Tuning an antibody interface against an LprI-domain protein

A binder at this site has to cover nonpolar side chains without stranding the charged and polar groups around them. The target, a lysozyme inhibitor LprI N-terminal domain-containing protein from Sphingomonadales, presents helices and a loop in which a phenylalanine and isoleucines lie among histidines, lysines, glutamines and acidic residues.

Target sequence: MSHTRILPAALLLGLGVCYTASAASEAPQAKVSPSFNCAKARAGSIDKVICASPELSQLDRDMDEDYMRAMAETPRAMWPDILAEQREFIRSRNKCMGIKKQRHHCIAFAYESRIQRLADWIDGSWQE

Starting antibody Fv: VH: QITLKESGPTLVKPTQTLTLTCTVSGFSLEDDVIHWIRQPPGKALEWLGVISALDENEYNAAFMSRLTITKDNSKNQVVLTMNNMDPVDTATYYCARIEGRIFGFEYWGQGTLVTVSS VL: DIQMTQSPSSLSASVGDRVTITCKASQDIRKLLAWYQQKPGKAPKLLIYDASSRATGVPDRFSGSGYGTDFTFTISSLQPEDIATYFCQQGSRFPRTFGQGTKLEIK

In silico complex, binder last:
Amino acid sequence: MSHTRILPAALLLGLGVCYTASAASEAPQAKVSPSFNCAKARAGSIDKVICASPELSQLDRDMDEDYMRAMAETPRAMWPDILAEQREFIRSRNKCMGIKKQRHHCIAFAYESRIQRLADWIDGSWQE
Amino acid sequence: QITLKESGPTLVKPTQTLTLTCTVSGFSLEDDVIHWIRQPPGKALEWLGVISALDENEYNAAFMSRLTITKDNSKNQVVLTMNNMDPVDTATYYCARIEGRIFGFEYWGQGTLVTVSS
Amino acid sequence: DIQMTQSPSSLSASVGDRVTITCKASQDIRKLLAWYQQKPGKAPKLLIYDASSRATGVPDRFSGSGYGTDFTFTISSLQPEDIATYFCQQGSRFPRTFGQGTKLEIK
């Protein structure tokens, strides 16, 4: 169940995942999981890399939540455009597996860039 | 030893195009991510943009219409181009690099002051 | 864009004093906050990343705490070489944004 969302009609749960802030003085945040099932991540796959990183897992969760919100808050006539962008994001992110030393930052950049674009869909900036 | 160094003109006239070069050593630019950041005199730092290991860009929307960041891996160089310079663009320009999983900038160039005036 | 509001804007303290600077983000950035030291004419130096982790070679007197929107930077015992401007930076969203700085002076 590698669950980076691609299908136009596949709305996953808008998870009300608790991300509430922990006590301010504690360094590590609570364990976070990505939008997909890490128990099914194959060795050598990008899903495994994401699952091994709390930072990338959080980015994947955030991206998926914004993707679902962008679809919900944008007119249906525009959904093919959001979907095409999502497919391109997945292709671009997956190219990071060819990067050796800064793979983590390559993947993080792809997620951060996609999240920013999804925010533009949500706030209406896509209209000009 | 990881180093970054900015080079280019120190004086630019209004409306001209600024081109700055960040020359790197001690790491492979092919596998790395380089940011550009500027600081107007006496003011806060402003993030300008980034070029990824895959040659993909993200730009600050405030500068996006006139900003381009490219790289040449064979020369170990990242190039900032900023069109239509104005006196308010007077600043020290830095290139910077993030190490590993840190989201803070651990490596900075020395910076180069660019003055925009007649 | 995420606005970073830093206070105080300037601070004067004696050698040996405990110094505290705060930074507030306009939205939740979790732990993705860095603190920098900048001396006149020099590039910024990373001191703290992920809100509370010291960068390599940074003395123990520098520390940070916080999560979400409210962050604190502390110098436990001020030294003469700590004269500088200190500022925060969020790493959660593009564009990366910085606090306007706290100018620290020694009495």

All structures and binding outcomes described here come from computation, and none has been measured. Antibody residues carry the prefix H: for the heavy chain or L: for the light chain, while target residues have no prefix. Numbering runs sequentially along each chain. Each mutant is built on the running best and compared with it, beginning with the starting Fv.

The first mutant is H:V33F + H:A53G. H:Val33 in CDR-H1 rests against His105, and H:Ala53 in CDR-H2 against Ile99. Predicted affinity rises, and this becomes the running best. H:Phe33 spans His105, Cys106 and Phe109, whereas H:Gly53 makes no lasting contact. The larger ring probably covers the helix more completely, although this comparison cannot separate the two substitutions.

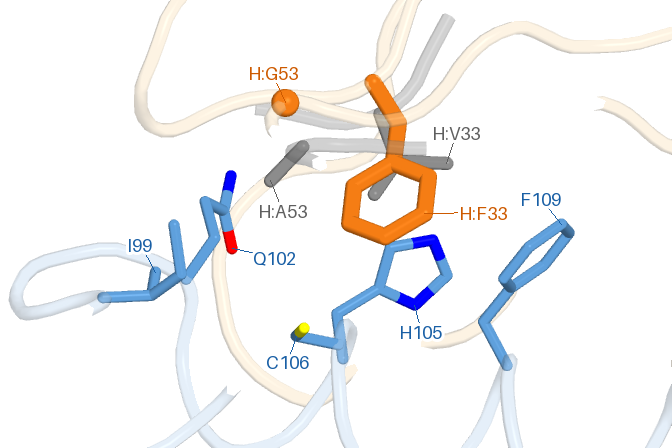
H:V33F + H:A53G with Ile99, Gln102, His105, Cys106 and Phe109, showing old side chains in gray, new ones in orange and target residues in blue. Only one of the repeated predictions is pictured each time, with dashes for its possible hydrogen bonds; the text goes by what most predictions agree on, which may be fewer bonds.

In H:L54I + H:E58M + H:R101E, two substitutions fall in CDR-H2, where H:Leu54 touches Lys95 and Ile99, and H:Glu58 touches Phe109 and hydrogen-bonds to Ser113. H:Arg101 in CDR-H3 forms a salt bridge with Glu55. The mutant is predicted to bind more weakly and is dropped. H:Ile54 adds Cys106 to its contacts, but H:Met58 meets Ser113 without a hydrogen bond, and H:Glu101 lies against His104 with no salt bridge. L:Arg30 also loses its bridge to Asp62. These polar losses may outweigh the added packing.

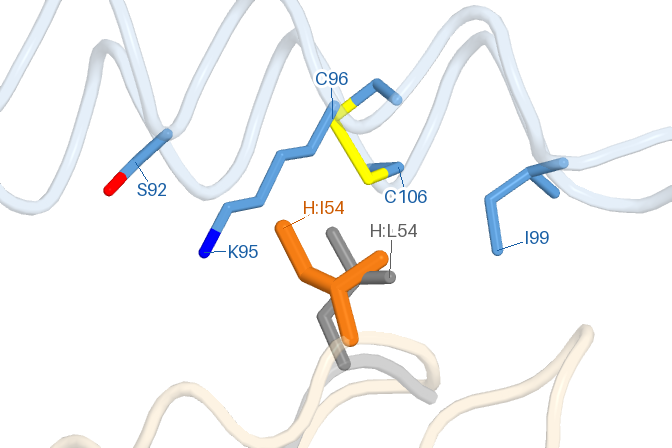
H:L54I with the target's Lys95, Ile99 and Cys106.

H:F33V + L:F94L replaces two aromatic rings: H:Phe33, over His105, Cys106 and Phe109, and L:Phe94 in CDR-L3, against Phe109 and Glu112. Predicted affinity falls sharply, so both rings stay. The complex cannot be modelled reliably enough to assign new contacts. Shrinking two neighbors of Phe109 at once plausibly leaves it poorly covered.

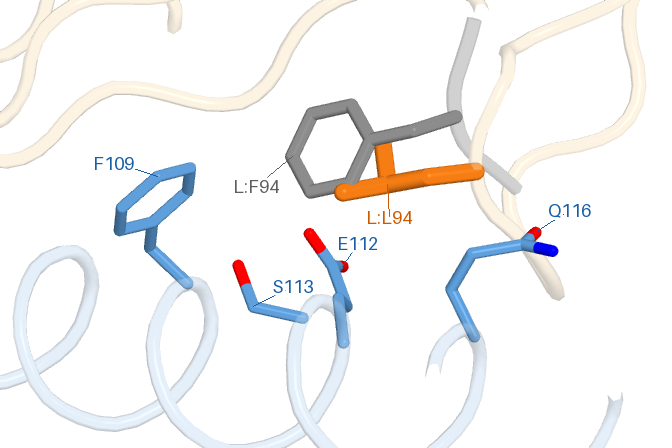
L:F94L with the target's Phe109, Glu112, Ser113 and Gln116.

H:D32T alters a CDR-H1 aspartate that lies against Gln102 and hydrogen-bonds to it. This substitution alone is predicted to weaken binding greatly, and it is rejected. No dependable binding geometry emerges. Threonine is neutral and branches near the backbone, so it probably cannot reproduce the carboxylate's hold on the glutamine.

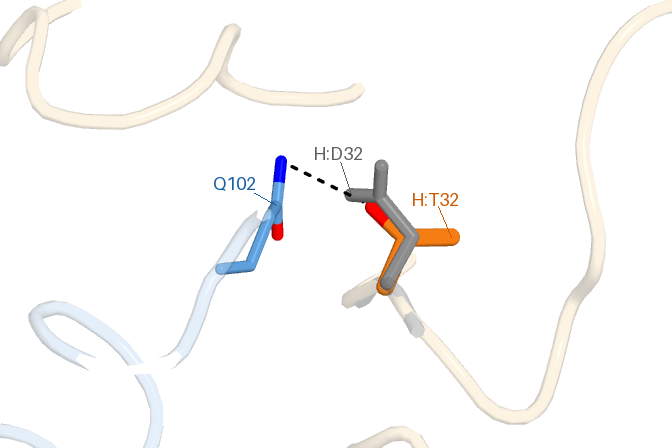
H:D32T beside the target's Gln102.

H:R101S + L:R30A exchanges two arginines. H:Arg101 pairs with Glu55, while L:Arg30 in CDR-L1 pairs with Asp62 and touches Gln58. Predicted affinity is essentially unchanged, and the running best stands. H:Ser101 only grazes His105 and L:Ala30 has no stable partner, while H:Asp31 gains contact with Ile99 and H:Leu54 with Cys106. Either these gains compensate, or the salt bridges are worth little, as is common where water competes for the charges.

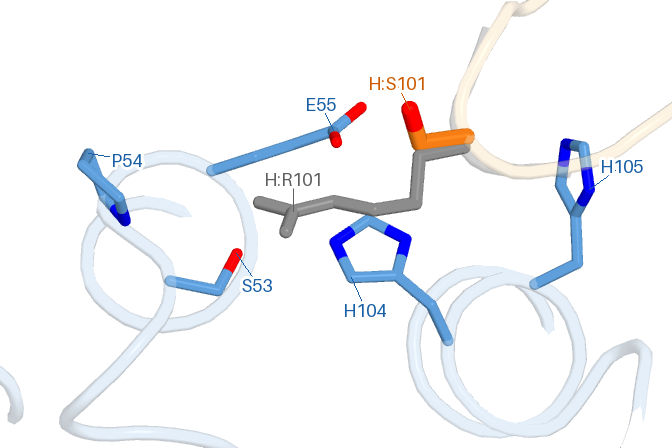
H:R101S with the target's Glu55, His104 and His105.

H:D31E lengthens a CDR-H1 side chain that only brushes Ile99, Lys100 and Gln102 in the target's loop. The substitution is predicted to strengthen binding and joins the running best. H:Glu31 settles against Ile99 and hydrogen-bonds to the backbone of Lys100 and Lys101. Since the charge is unchanged, the likely benefit is reach: an extra methylene brings the carboxylate to the loop's backbone.

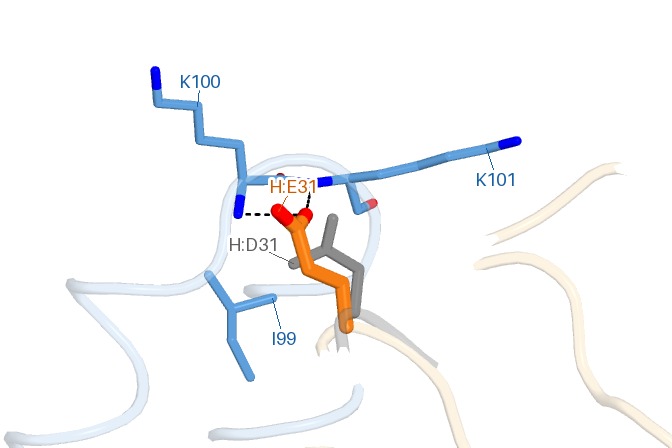
H:D31E with the target's Ile99, Lys100 and Lys101.

H:E58D shortens the glutamate that touches Phe109 and hydrogen-bonds to Ser113. This mutant is predicted to bind far worse and is discarded. H:Asp58 keeps the Phe109 contact but loses the hydrogen bond, and CDR-H3 loses backbone bonds to His104 and His105. A carboxylate held near a nonpolar ring without its polar partner may pay heavily for shedding water.

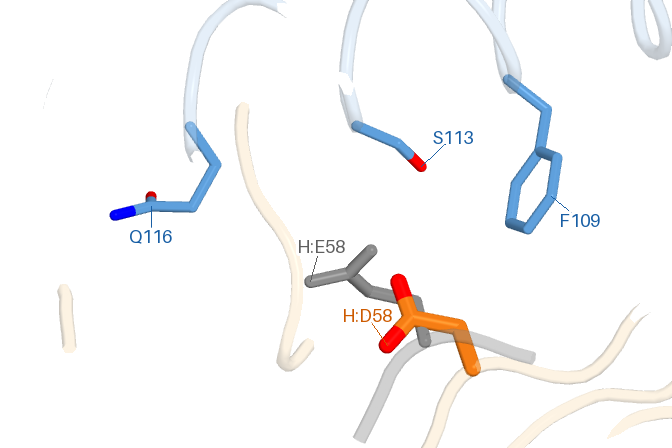
H:E58D with the target's Phe109, Ser113 and Gln116.

H:L54W puts a large ring where leucine touches Lys95 and Ile99. Predicted binding stays about level, so leucine remains. H:Trp54 keeps both contacts and reaches Cys106, but H:Glu31 loses its bonds to the loop backbone and H:Ser52 leaves Phe109. The position appears to accept bulk, with the local gain offset nearby.

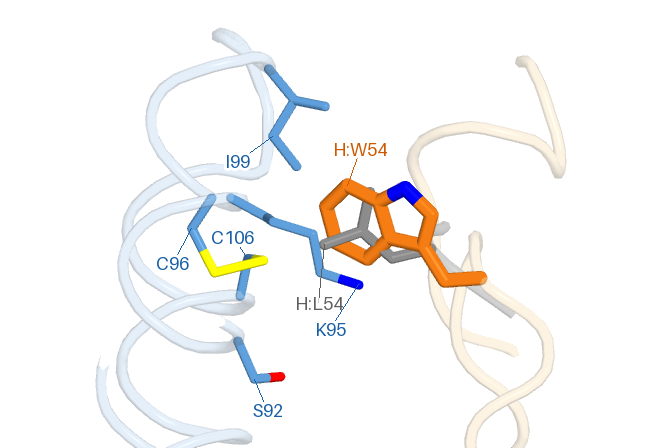
H:L54W with the target's Lys95, Ile99 and Cys106.

H:R101D + H:F103R redistributes charge in CDR-H3. In the current running best, H:Arg101 bonds to His105 through its backbone, and H:Phe103 has no persistent target contact. Predicted affinity hardly moves, and the pair is not adopted. H:Arg103 forms salt bridges with Glu55 and Glu112, and H:Asp101 touches His104. Meanwhile H:Gly100 loses its backbone bond to His104 and H:Ile102 leaves Glu55 and Ala108, which may cancel the benefit.

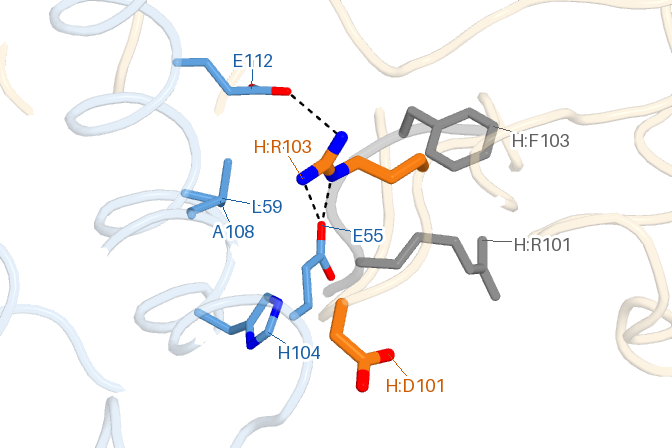
H:R101D + H:F103R with the target's Glu55, His104, Ala108 and Glu112.

H:N57T + H:I98T introduces two threonines. H:Asn57 in CDR-H2 only skims Phe109, while H:Ile98 in CDR-H3 rests against His105 and bonds to Gln102 through its backbone. The pair is predicted to diminish binding and is set aside. H:Thr57 remains peripheral, and H:Thr98 hydrogen-bonds to His105. H:Glu31 shifts its contacts along the loop, and H:Gly100 loses backbone bonds to Gln102 and His104. Poorer seating of CDR-H3 in this combination could explain the decline, but neither threonine can be singled out.

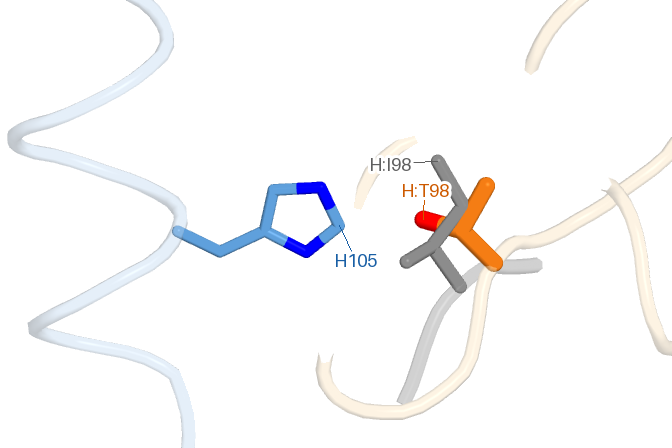
H:I98T beside the target's His105.

H:I102N places an amide where a CDR-H3 isoleucine touches Glu55 and Ala108. The mutant is predicted to bind about as well as the running best, which is retained. H:Asn102 has no regular contact, and neighboring backbone bonds disappear, but H:Arg101 now touches and hydrogen-bonds to His104. This loop seems able to trade one set of contacts for another.

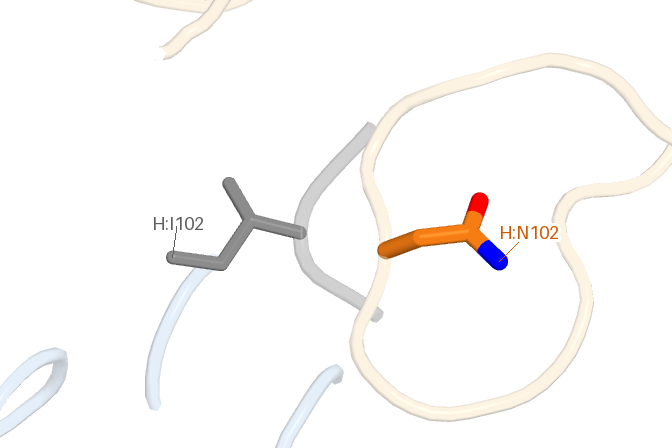
H:I102N, with the old binder overlaid on the new pose and no target residue near enough to be drawn.

In H:F33V + H:L54I + H:R101G, the outgoing phenylalanine covers His105, Cys106 and Phe109, the leucine touches Lys95 and Ile99, and the arginine's backbone bonds to His105. Predicted affinity falls steeply, and none of the substitutions is kept. The modelled complex is too uncertain to describe. Valine at H:33 is shared with an earlier large loss, which casts suspicion on it, though glycine may also loosen CDR-H3.

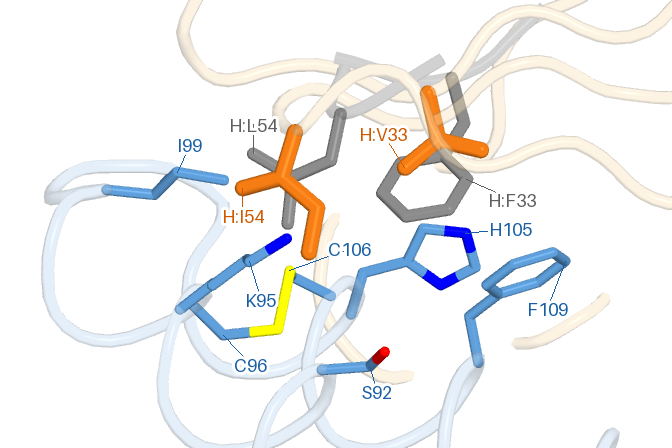
H:F33V + H:L54I with the target's Lys95, Ile99, His105, Cys106 and Phe109.

H:F33L + H:I98L + H:R101N changes a group of His105 neighbors, of which H:Phe33 also touches Cys106 and Phe109 and H:Ile98 also bonds to Gln102. There is little change in predicted affinity, and the running best stays. H:Leu33 still reaches His105 and Phe109, H:Leu98 preserves the isoleucine's contacts, and H:Asn101 touches His104. New CDR-H3 backbone bonds to His105 accompany losses elsewhere in that loop. Aromaticity at H:33 may therefore matter less than enough nonpolar length to reach Phe109.

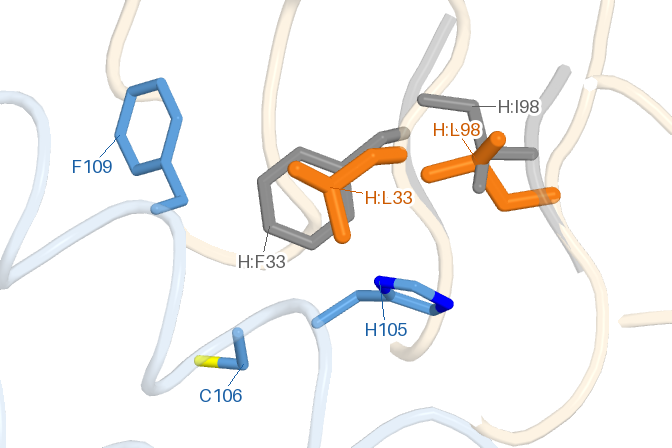
H:F33L + H:I98L with the target's His105, Cys106 and Phe109.

H:F33V + L:F94Y again alters the rings beside Phe109. H:Phe33 also covers His105 and Cys106, while L:Phe94 touches Glu112 and bonds to Gln116 through its backbone. The mutant is predicted to bind worse and is not carried forward. L:Tyr94 retains Phe109 and Glu112, though not the backbone bond, and H:Val33 scarcely reaches His105. Lost coverage at H:33 is a likely cause. Keeping a ring at L:94 may explain why the decline is milder than with leucine there, although the backgrounds differ.

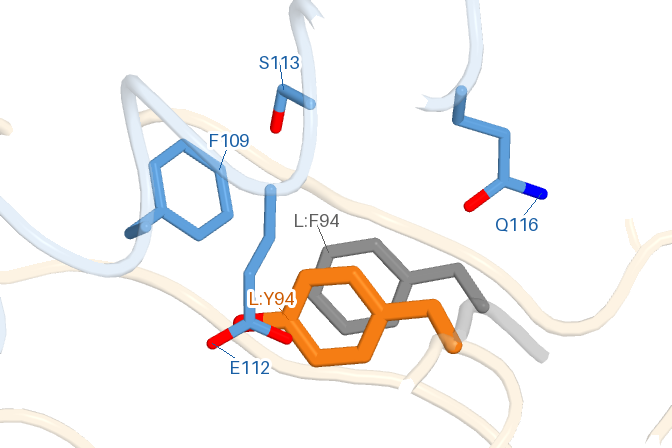
L:F94Y with the target's Phe109, Glu112, Ser113 and Gln116.

H:I98T + H:R101D + H:F103R combines substitutions already seen. H:Ile98 touches His105 and bonds to Gln102, the H:Arg101 backbone bonds to His105, and H:Phe103 lacks a steady partner. Together they are predicted to boost binding, and all three enter the running best. H:Arg103 bridges Glu55 and Glu112, H:Asp101 hydrogen-bonds to His104 despite the like charge of nearby Glu55, and H:Thr98 only brushes His105. H:Glu31 gains contacts with Lys101 and Gln102. Because the other two substitutions were neutral as a pair on the same background, threonine makes the difference here, perhaps by giving the loops room to settle around the new charges.

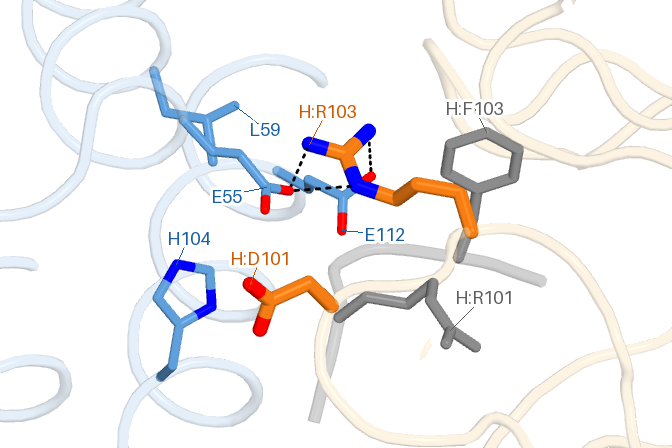
H:R101D + H:F103R with the target's Glu55, Leu59, His104 and Glu112.

In H:E58N + L:S92H, the outgoing glutamate lies against Phe109 and Ser113 and hydrogen-bonds to the latter, while L:Ser92 in CDR-L3 just grazes Glu112. The mutant is predicted to bind more tightly and becomes the running best. H:Asn58 keeps Phe109 and hydrogen-bonds to Ser113 and Gln116. L:His92 makes only glancing contact with Asp62 and Glu112, but its neighbor L:Arg93 gains a salt bridge to Asp62. Asparagine is about the size of aspartate, so the earlier loss at H:58 probably reflects more than length: a neutral amide can donate hydrogen bonds and is easier to bury. Either substitution could still account for the gain.

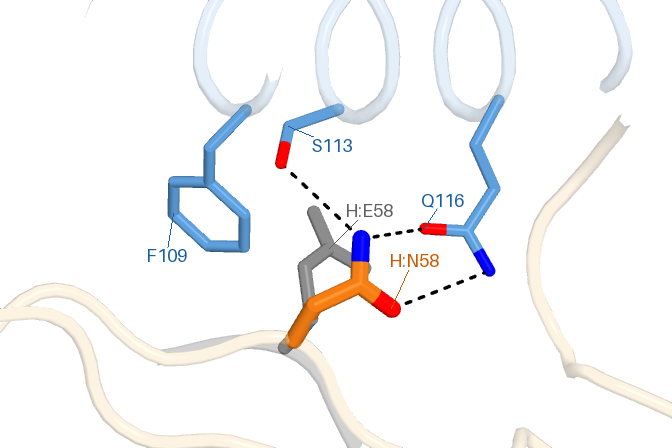
H:E58N with the target's Phe109, Ser113 and Gln116.

This mutant is the best overall and is predicted to bind far more tightly than the starting Fv. It carries H:D31E + H:V33F + H:A53G + H:E58N + H:I98T + H:R101D + H:F103R + L:S92H.

Final sequence: VH: QITLKESGPTLVKPTQTLTLTCTVSGFSLEEDFIHWIRQPPGKALEWLGVISGLDENNYNAAFMSRLTITKDNSKNQVVLTMNNMDPVDTATYYCARTEGDIRGFEYWGQGTLVTVSS VL: DIQMTQSPSSLSASVGDRVTITCKASQDIRKLLAWYQQKPGKAPKLLIYDASSRATGVPDRFSGSGYGTDFTFTISSLQPEDIATYFCQQGHRFPRTFGQGTKLEIK

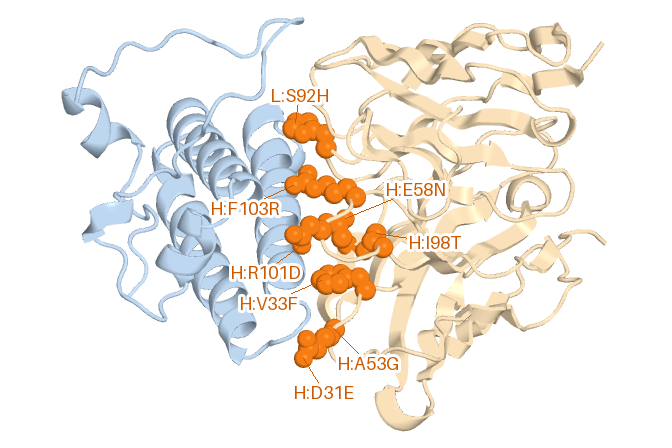
The whole final complex, with the target in pale blue, the binder in pale orange and side chains that differ from the start as orange spheres.

The predictions favor a binder that covers His105, Cys106 and Phe109 with nonpolar side chains, using phenylalanine at H:33 (leucine appears tolerable) and probably an aromatic ring at L:94. At the target's loop, they favor glutamate at H:31 to reach the backbone and aspartate at H:32 to hold Gln102. H:58 is best served by a side chain that hydrogen-bonds to Ser113, with asparagine also reaching Gln116. Arginine at H:103 suits Glu55 and Glu112, but its predicted benefit appears only in the combination with H:Asp101 and H:Thr98. There is more latitude at H:54, H:101 and H:102. The models argue against valine at H:33, threonine at H:32 and aspartate at H:58, and against assuming that a new contact helps when it displaces others nearby.